# Substitutions in a minibinder against a DUF1572 domain-containing protein

Target, from Paenibacillaceae: MTSTLFTTYQSAVKTRLEEMKRTAEAAIGQLEDSALAWAPEPGSNSITVIVKHMSGNMISRWTEPFTTDGEKPDRNRDAEFIHEELDRAALLDRWEHGWSLFLGQIAALREEQLLTEITIKGRSVTVIEAIEKSLYHNAYHIGQIIYIAKQYRKDQWVSLS

Starting minibinder: MLRKLTPAERAQAREAFEEWQENNPEYDSDVEDDEVSGQIFRHAELDGIEGARRWIRENGLDQ

In silico complex, binder last:
Amino acid sequence: MTSTLFTTYQSAVKTRLEEMKRTAEAAIGQLEDSALAWAPEPGSNSITVIVKHMSGNMISRWTEPFTTDGEKPDRNRDAEFIHEELDRAALLDRWEHGWSLFLGQIAALREEQLLTEITIKGRSVTVIEAIEKSLYHNAYHIGQIIYIAKQYRKDQWVSLS
Amino acid sequence: MLRKLTPAERAQAREAFEEWQENNPEYDSDVEDDEVSGQIFRHAELDGIEGARRWIRENGLDQ
Repeated sequence: MTSTLFTTYQSAVKTRLEEMKRTAEAAIGQLEDSALAWAPEPGSNSITVIVKHMSGNMISRWTEPFTTDGEKPDRNRDAEFIHEELDRAALLDRWEHGWSLFLGQIAALREEQLLTEITIKGRSVTVIEAIEKSLYHNAYHIGQIIYIAKQYRKDQWVSLS
Repeated sequence: MLRKLTPAERAQAREAFEEWQENNPEYDSDVEDDEVSGQIFRHAELDGIEGARRWIRENGLDQ
């Protein structure tokens, strides 16, 4: 049995996630490959770092979320924050994998699962809390991606709106 | 200017981050963890582990 409230929520989450993904991709699409490793300041993260981290986070949270901890023991989080020049295709493959898992879990979600407790970093959270935390996390980092891309492009930046 | 981190340097940077987390257990914020992680690893890449430790001290994160 599925309420209008649930289907509205599920649709709203899906819409926001798809919008976020498209917006980040449009920003990245304005950049040549070498710009993906560029940082505005020496102490700042590059788009490559941010994409590695978002991908690792989504993969960790949304792989088998009902039966495994959302922080996987085999996740190499440190490598996500290390500077490197990655092939664009390899970087975007990780990106697509993470989004596929997250969007797939939203699409498969049932109303009775929203208040089911799952485990992240050994702590119990409801599925709806985990979804909201992941939405916030993605929006935060996509804002960074767009701002870095805009700084790199300067007067050549093409507005996304 | 960015240095490739040795396995030992990566381990030391991870330890510094974990020490921060242990000293700040009330934080349940992935984005704050990400900001601290990013700065620790970046400063280690710029100036070695002493650079990362210096950044932590200058920002009051070793309390």

The target site comprised a loop at Pro42–Asn45, a stretch from Arg77 to His83, and a helical surface bearing His53, Tyr136, His137, Tyr140, His141 and Gln144. The binder engaged it mainly through its second helix. All structures were modelled, and every effect on binding was computed rather than measured. Each step modified the current lead, initially the starting design; substituted residues are always the binder's.

## Step 1: Val31Ile, Gly38Ala, Glu50Ala

In helix 2, Val31 lay against target Tyr136, His137 and Tyr140, and Gly38 grazed target Asn45 and Phe81; Glu50, in helix 3, had no lasting contact. The variant was predicted to bind far more weakly. Ile31 kept the same partners and Ala38 met target Phe81. Crowding is possible, but the contacts offered no clear explanation.

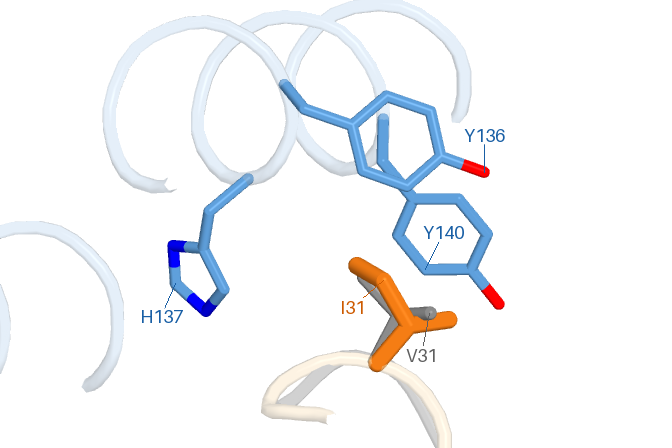
Val31Ile (old side chain gray, new orange) beside target Tyr136, His137 and Tyr140 (blue). Each close-up shows one of several predicted models, with close polar atoms joined by dashes; the text counts only contacts that most of the models share.

## Step 2: Leu5Arg, Glu35Lys, Ser37Gly

Loop residue Leu5 brushed target Ile82. In helix 2, Glu35 hydrogen-bonded to target Tyr140 and Gln144, and Ser37 to target Arg77. Replacing them brought a large predicted loss. No reliable pose emerged, perhaps because charge reversal and removal of a hydroxyl disrupted those bonds.

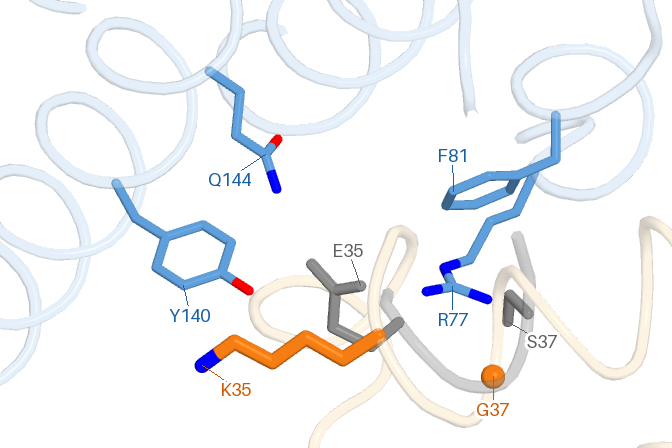
Glu35Lys and Ser37Gly overlaid on the earlier pose, with target Arg77, Tyr140 and Gln144.

## Step 3: Leu5Phe, Arg42Ala

Leu5 bordered target Ile82, while Arg42 in helix 2 lay along target Pro42 and Gly43 and bonded to the Ser44 backbone. The pair was predicted to be severely damaging. The binder's placement became uncertain, possibly because alanine could not reach that loop.

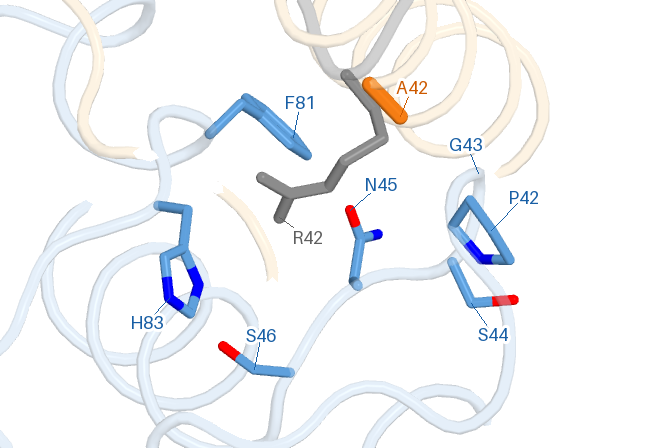
Arg42Ala beside target Pro42, Gly43 and Ser44.

## Step 4: Leu2Tyr, Glu45Gln

Loop residue Leu2 rested on target His83; Glu45, in helix 2, contacted target Ile82 and His83, bonding to the latter's backbone. This variant was predicted to bind more tightly and became the current lead. Gln45 preserved those contacts, Tyr2 added a hydrogen bond to the target Gly43 backbone, and binder Arg42 gained bonds to target Gly43, Asn45 and Phe81. This richer network may have helped, though neither substitution was tested alone.

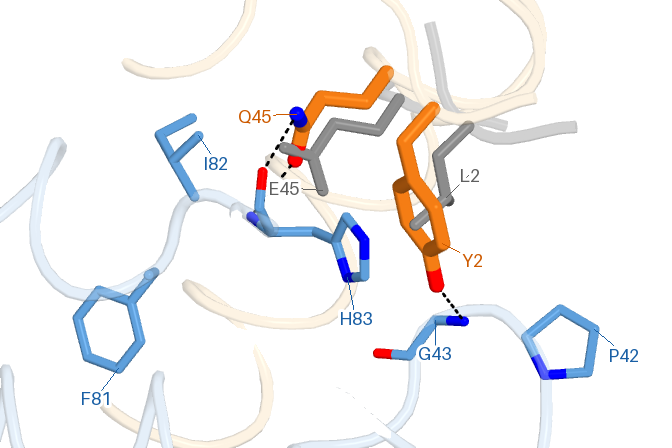
Leu2Tyr and Glu45Gln with target Gly43, Ile82 and His83.

## Step 5: Tyr2Ile, Gly38Gln, Phe41Ala

Tyr2 bridged target Gly43 and His83, Gly38 sat near target Phe81, and Phe41 in helix 2 covered target Asp78 and Ile82. The substitutions were predicted to weaken binding greatly. No dependable pose remained, plausibly reflecting lost aromatic packing or added bulk at position 38.

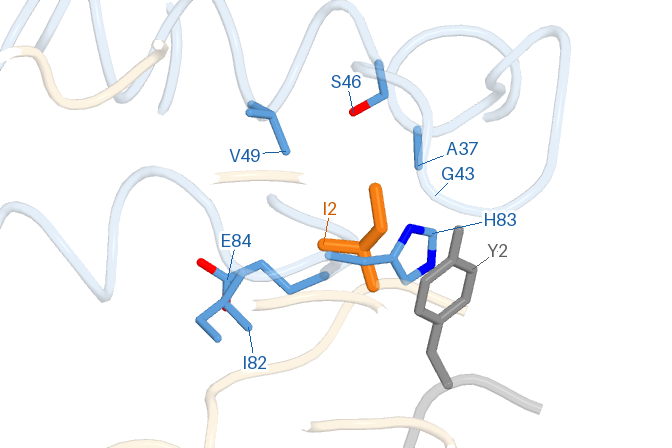
Tyr2Ile overlaid on the earlier pose, with target Gly43 and His83.

## Step 6: Arg14Gln, Glu35Asp, Gln45Asn

Arg14 in helix 1 formed a salt bridge with target Asp78, Glu35 grazed target Tyr140, and Gln45 bonded to target His83. The result was a much poorer predicted binder. Its pose was unresolved; the missing charge or shortened side chains may have been responsible.

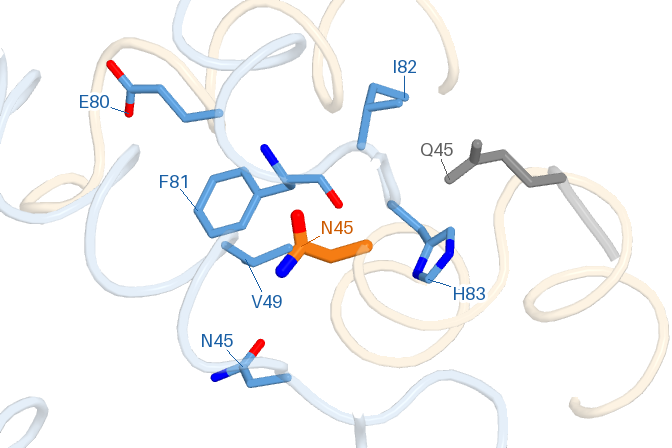
Gln45Asn overlaid on the earlier pose, with target Ile82 and His83.

## Step 7: Ser37Tyr, His43Arg

Ser37 bonded to target Arg77 and touched Phe81; His43, in helix 2, skimmed target Pro42 and Gly43. A predicted loss followed. Tyr37 nevertheless bonded to target Asp78, and Arg43 to the target Pro42 backbone, so the contacts did not explain the result.

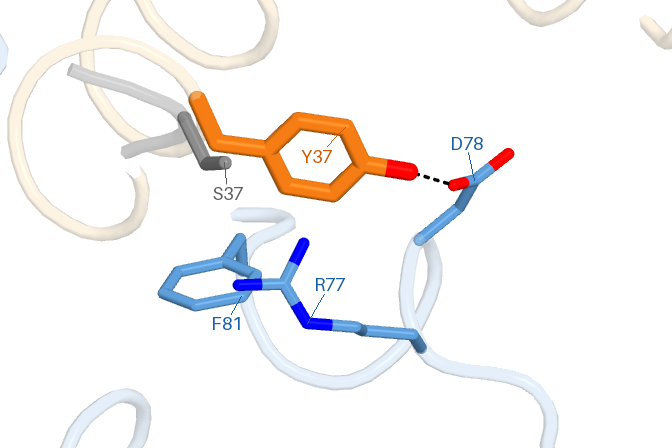
Ser37Tyr with target Arg77, Asp78 and Phe81.

## Step 8: Gly38Met, Gln39Arg, Gln45Ala

Gly38 and Gln39 lightly touched the target loop around Gly43, while Gln45 engaged target Ile82 and His83. Binding was predicted to weaken sharply. The variant could not be placed reliably, perhaps through crowding at the loop or loss of the Gln45 hydrogen bond.

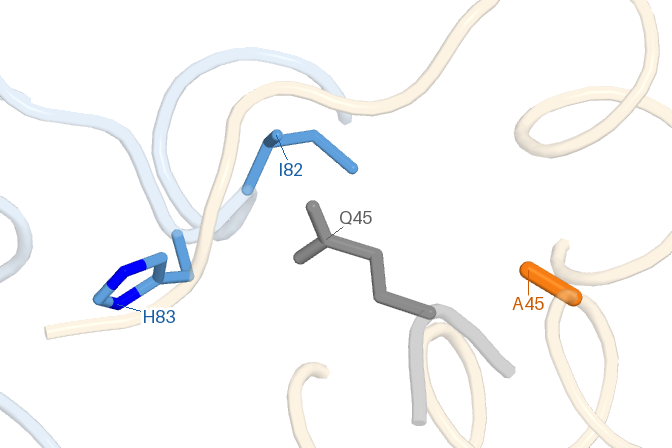
Gln45Ala overlaid on the earlier pose, with target Ile82 and His83.

## Step 9: Arg14Asn, Arg42Leu

Arg14 paired with target Asp78, and Arg42 bonded to target Gly43, Ser44, Asn45 and Phe81. Exchanging both was predicted to be highly damaging. The pose became doubtful, plausibly because asparagine cannot form the salt bridge and leucine's side chain cannot hydrogen-bond.

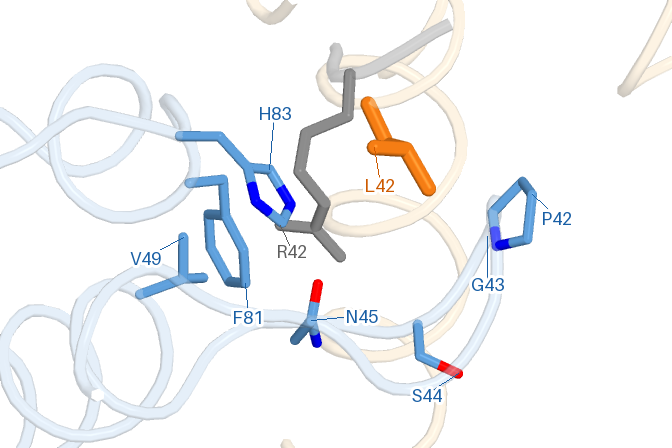
Arg42Leu with target Gly43, Ser44, Asn45 and Phe81.

## Step 10: Arg10Phe, Asp28Glu, Arg42Gln

Arg10 in helix 1 had no stable partner, loop residue Asp28 grazed target Arg123, and Arg42 linked the target's Gly43 loop to its Phe81 backbone. The combination was predicted to strengthen binding and became the current lead. Phe10 settled against target Asp78 and Ile82, Gln42 retained bonds to target Asn45 and Phe81, and Glu28 made no lasting contact. Binder Leu5 also closed onto target Ile82. Added nonpolar packing was a plausible cause, although no substitution was isolated.

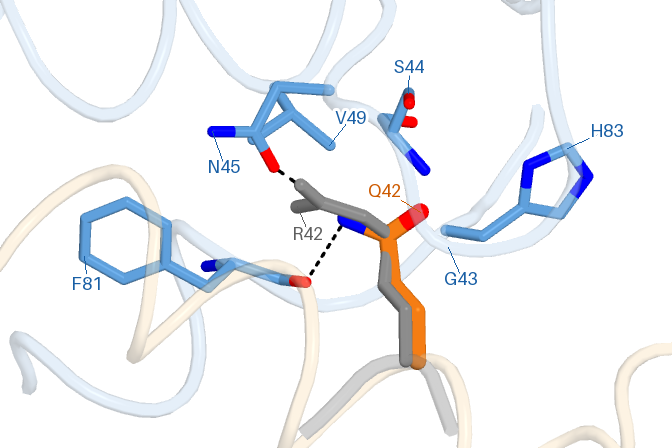
Arg42Gln with target Gly43, Asn45, Phe81 and His83.

## Step 11: Arg14Trp, Gly38Leu, Gln42Val

Arg14 paired with target Asp78; Gly38 lay near target Asn45 and Phe81, to which Gln42 bonded. The predicted loss was large. No convincing pose was found, suggesting that these hydrophobic residues crowded the interface or could not replace its polar bonds.

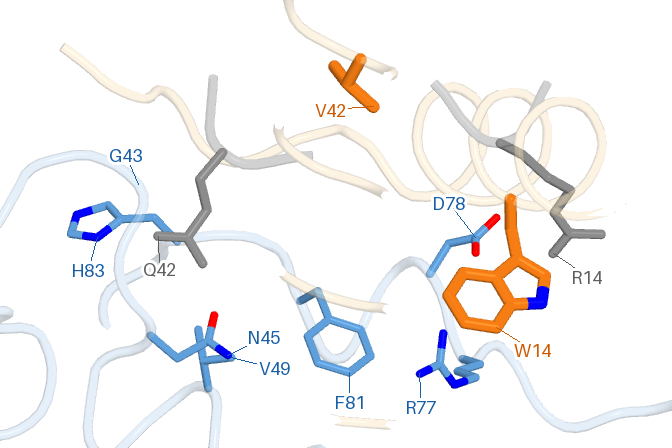
Gln42Val and Arg14Trp overlaid on the earlier pose, with target Asn45, Asp78 and Phe81.

## Step 12: Phe17Trp, Phe41Ile

Phe17 in helix 1 scarcely reached target Arg77, whereas Phe41 spanned target Asp78, Phe81 and Ile82. This design was a far poorer predicted binder. Trp17 had no persistent contact and Ile41 missed target Phe81, suggesting that a ring at position 41 covered this patch better.

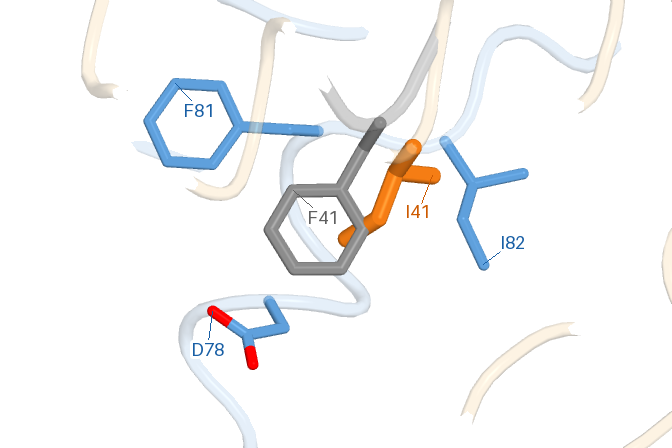
Phe41Ile with target Asp78, Phe81 and Ile82.

## Step 13: Glu35Tyr, His43Arg

Glu35 bonded to target Tyr140 and Gln144, and His43 bordered target Pro42. The variant was predicted to bind more weakly. Tyr35 only brushed target Asn45, and a bond from Arg43 to the target Pro42 backbone apparently did not offset those lost.

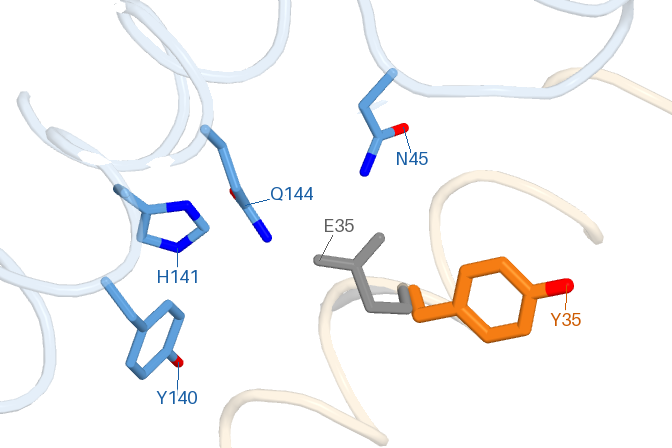
Glu35Tyr with target Asn45, Tyr140 and Gln144.

## Step 14: Tyr2Ile, His43Gln

Tyr2 bonded to the target Gly43 backbone, which lay close to binder His43. Predicted binding fell steeply. Gln43 remained peripheral, while Ile2 lay against target His83, Glu84 and Glu85; loss of the tyrosine's hydrogen bond was a likely contributor.

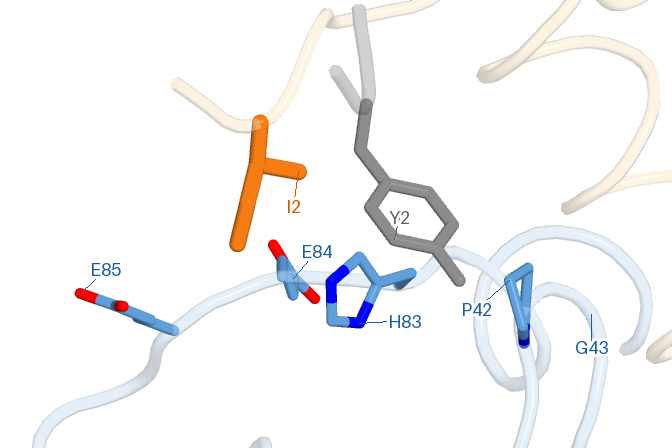
Tyr2Ile with target Gly43, His83, Glu84 and Glu85.

## Step 15: Phe10Leu, Gln39His

Phe10 covered target Asp78 and Ile82, and Gln39 touched target Gly43. The pair was predicted to be tolerated, leaving binding about unchanged, and was not carried forward. Leu10 hardly reached target Ile82, but His39 bonded to the target Gly43 backbone, so the effects may have cancelled.

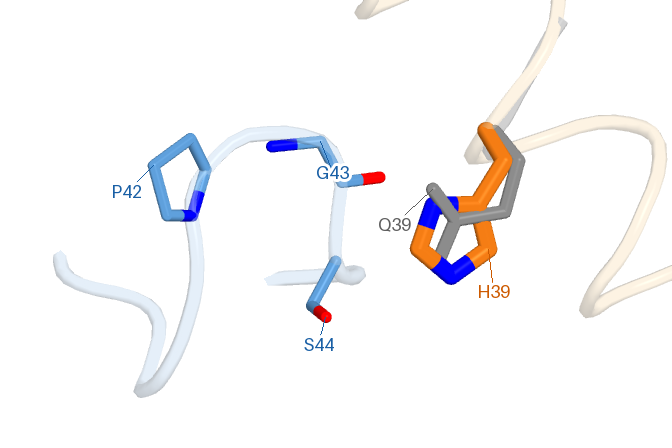
Gln39His with target Pro42, Gly43 and Ser44.

## Step 16: Glu35Tyr, Ser37Asp

Glu35 bonded to target Tyr140 and Gln144, and Ser37 to target Arg77. Together the substitutions gave a large predicted loss. Tyr35 again forfeited its bonds. Asp37 formed a salt bridge with target Arg77 but approached target Asp78, where repulsion may have added to the cost.

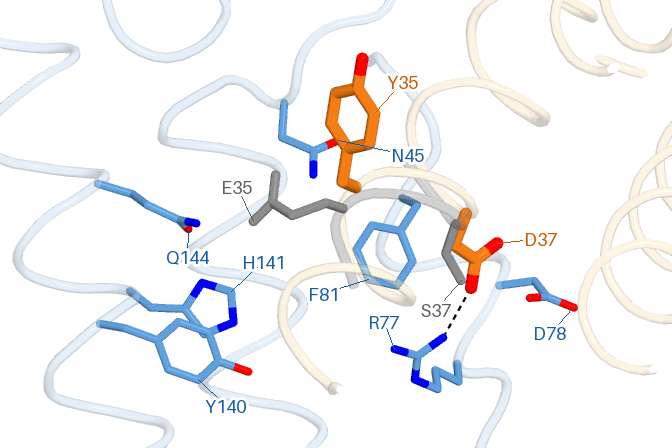
Ser37Asp and Glu35Tyr with target Arg77, Asp78, Tyr140 and Gln144.

## Step 17: Val31Asp, Gln39Arg, Gln45Ala

Val31 rested on target Tyr136 and Tyr140, Gln39 on target Gly43, and Gln45 on target Ile82 and His83. Far weaker binding was predicted. The pose was uncertain, possibly owing to a charge against aromatic rings, although the other two substitutions also featured in the loss at step 8.

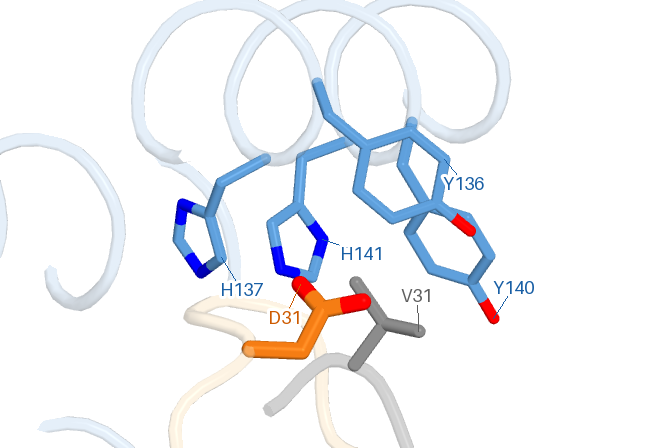
Val31Asp overlaid on the earlier pose, with target Tyr136 and Tyr140.

## Step 18: Val31Glu, Glu35Met, Gln45Met

Val31 and Glu35 both engaged target Tyr140, while Gln45 bonded to target His83. The set was predicted to be very damaging. No trustworthy pose resulted, perhaps because a nonpolar contact became charged while hydrogen-bonding side chains became nonpolar.

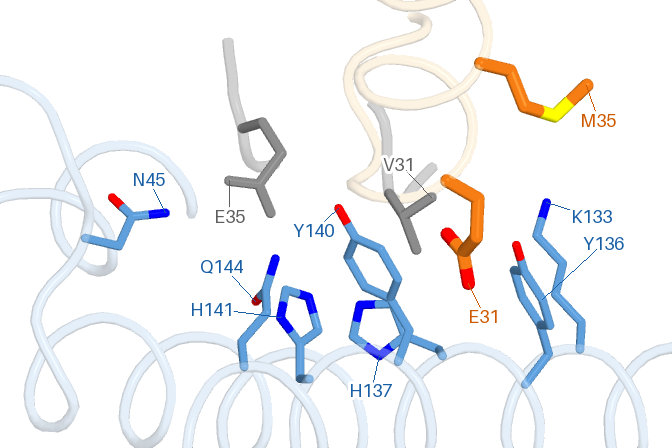
Val31Glu and Glu35Met with target Tyr136, Tyr140 and Gln144.

## Step 19: Arg14Leu, Phe41Asn, Gln45Arg

Arg14, Phe41 and Gln45 together held the target stretch from Asp78 to His83. Their replacement was predicted to weaken binding markedly. The binder had no well-defined placement, probably reflecting the lost salt bridge and aromatic packing.

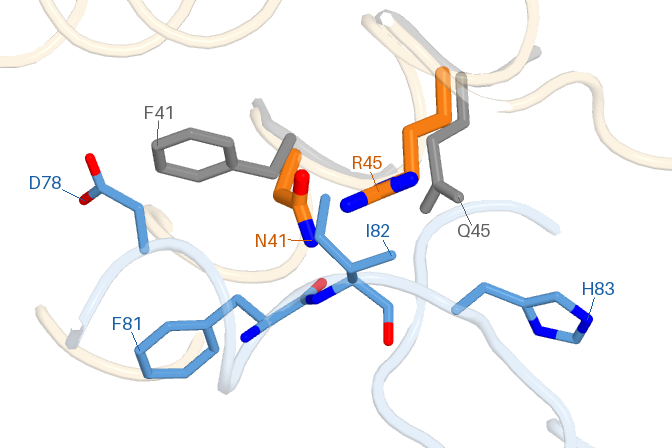
Phe41Asn and Gln45Arg overlaid on the earlier pose, with target Asp78, Phe81, Ile82 and His83.

## Final design

The step 10 variant was best overall, and a far better predicted binder than the start. It carried Leu2Tyr, Arg10Phe, Asp28Glu, Arg42Gln and Glu45Gln, and its interface was modelled with confidence.

Final sequence: MYRKLTPAEFAQAREAFEEWQENNPEYESDVEDDEVSGQIFQHAQLDGIEGARRWIRENGLDQ

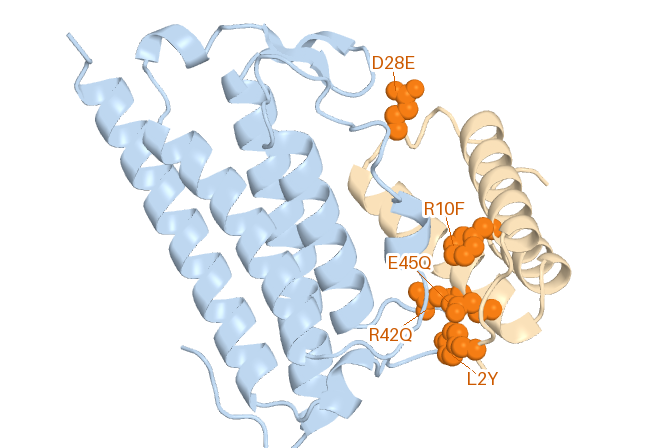
The final complex, with the target pale blue, the binder pale orange and substituted side chains as orange spheres.

## What the predictions favored

Helix 2 carried the modelled interface. Binder Asp34, never varied, bonded to target His53, His137 and His141 and paired with target Arg77. Around it, the predictions favored small nonpolar Val31 against the target tyrosines, hydrogen-bonding Glu35 and Ser37, minimal bulk at Gly38, and aromatic Phe41 over target Phe81 and Ile82. Glutamines at binder positions 42 and 45 supplied hydrogen bonds to the target backbone. Outside this helix, the preferred design had Tyr2 reaching target Gly43, a hydrophobic residue at position 10, and positive Arg14 opposite target Asp78.

The predictions disfavored variants with acidic residues at binder positions 31 or 37, larger residues at 38, nonaromatic residues at 41, or aliphatic replacements at 2, 42 or 45. Because substitutions always came in groups, these preferences remain inferences.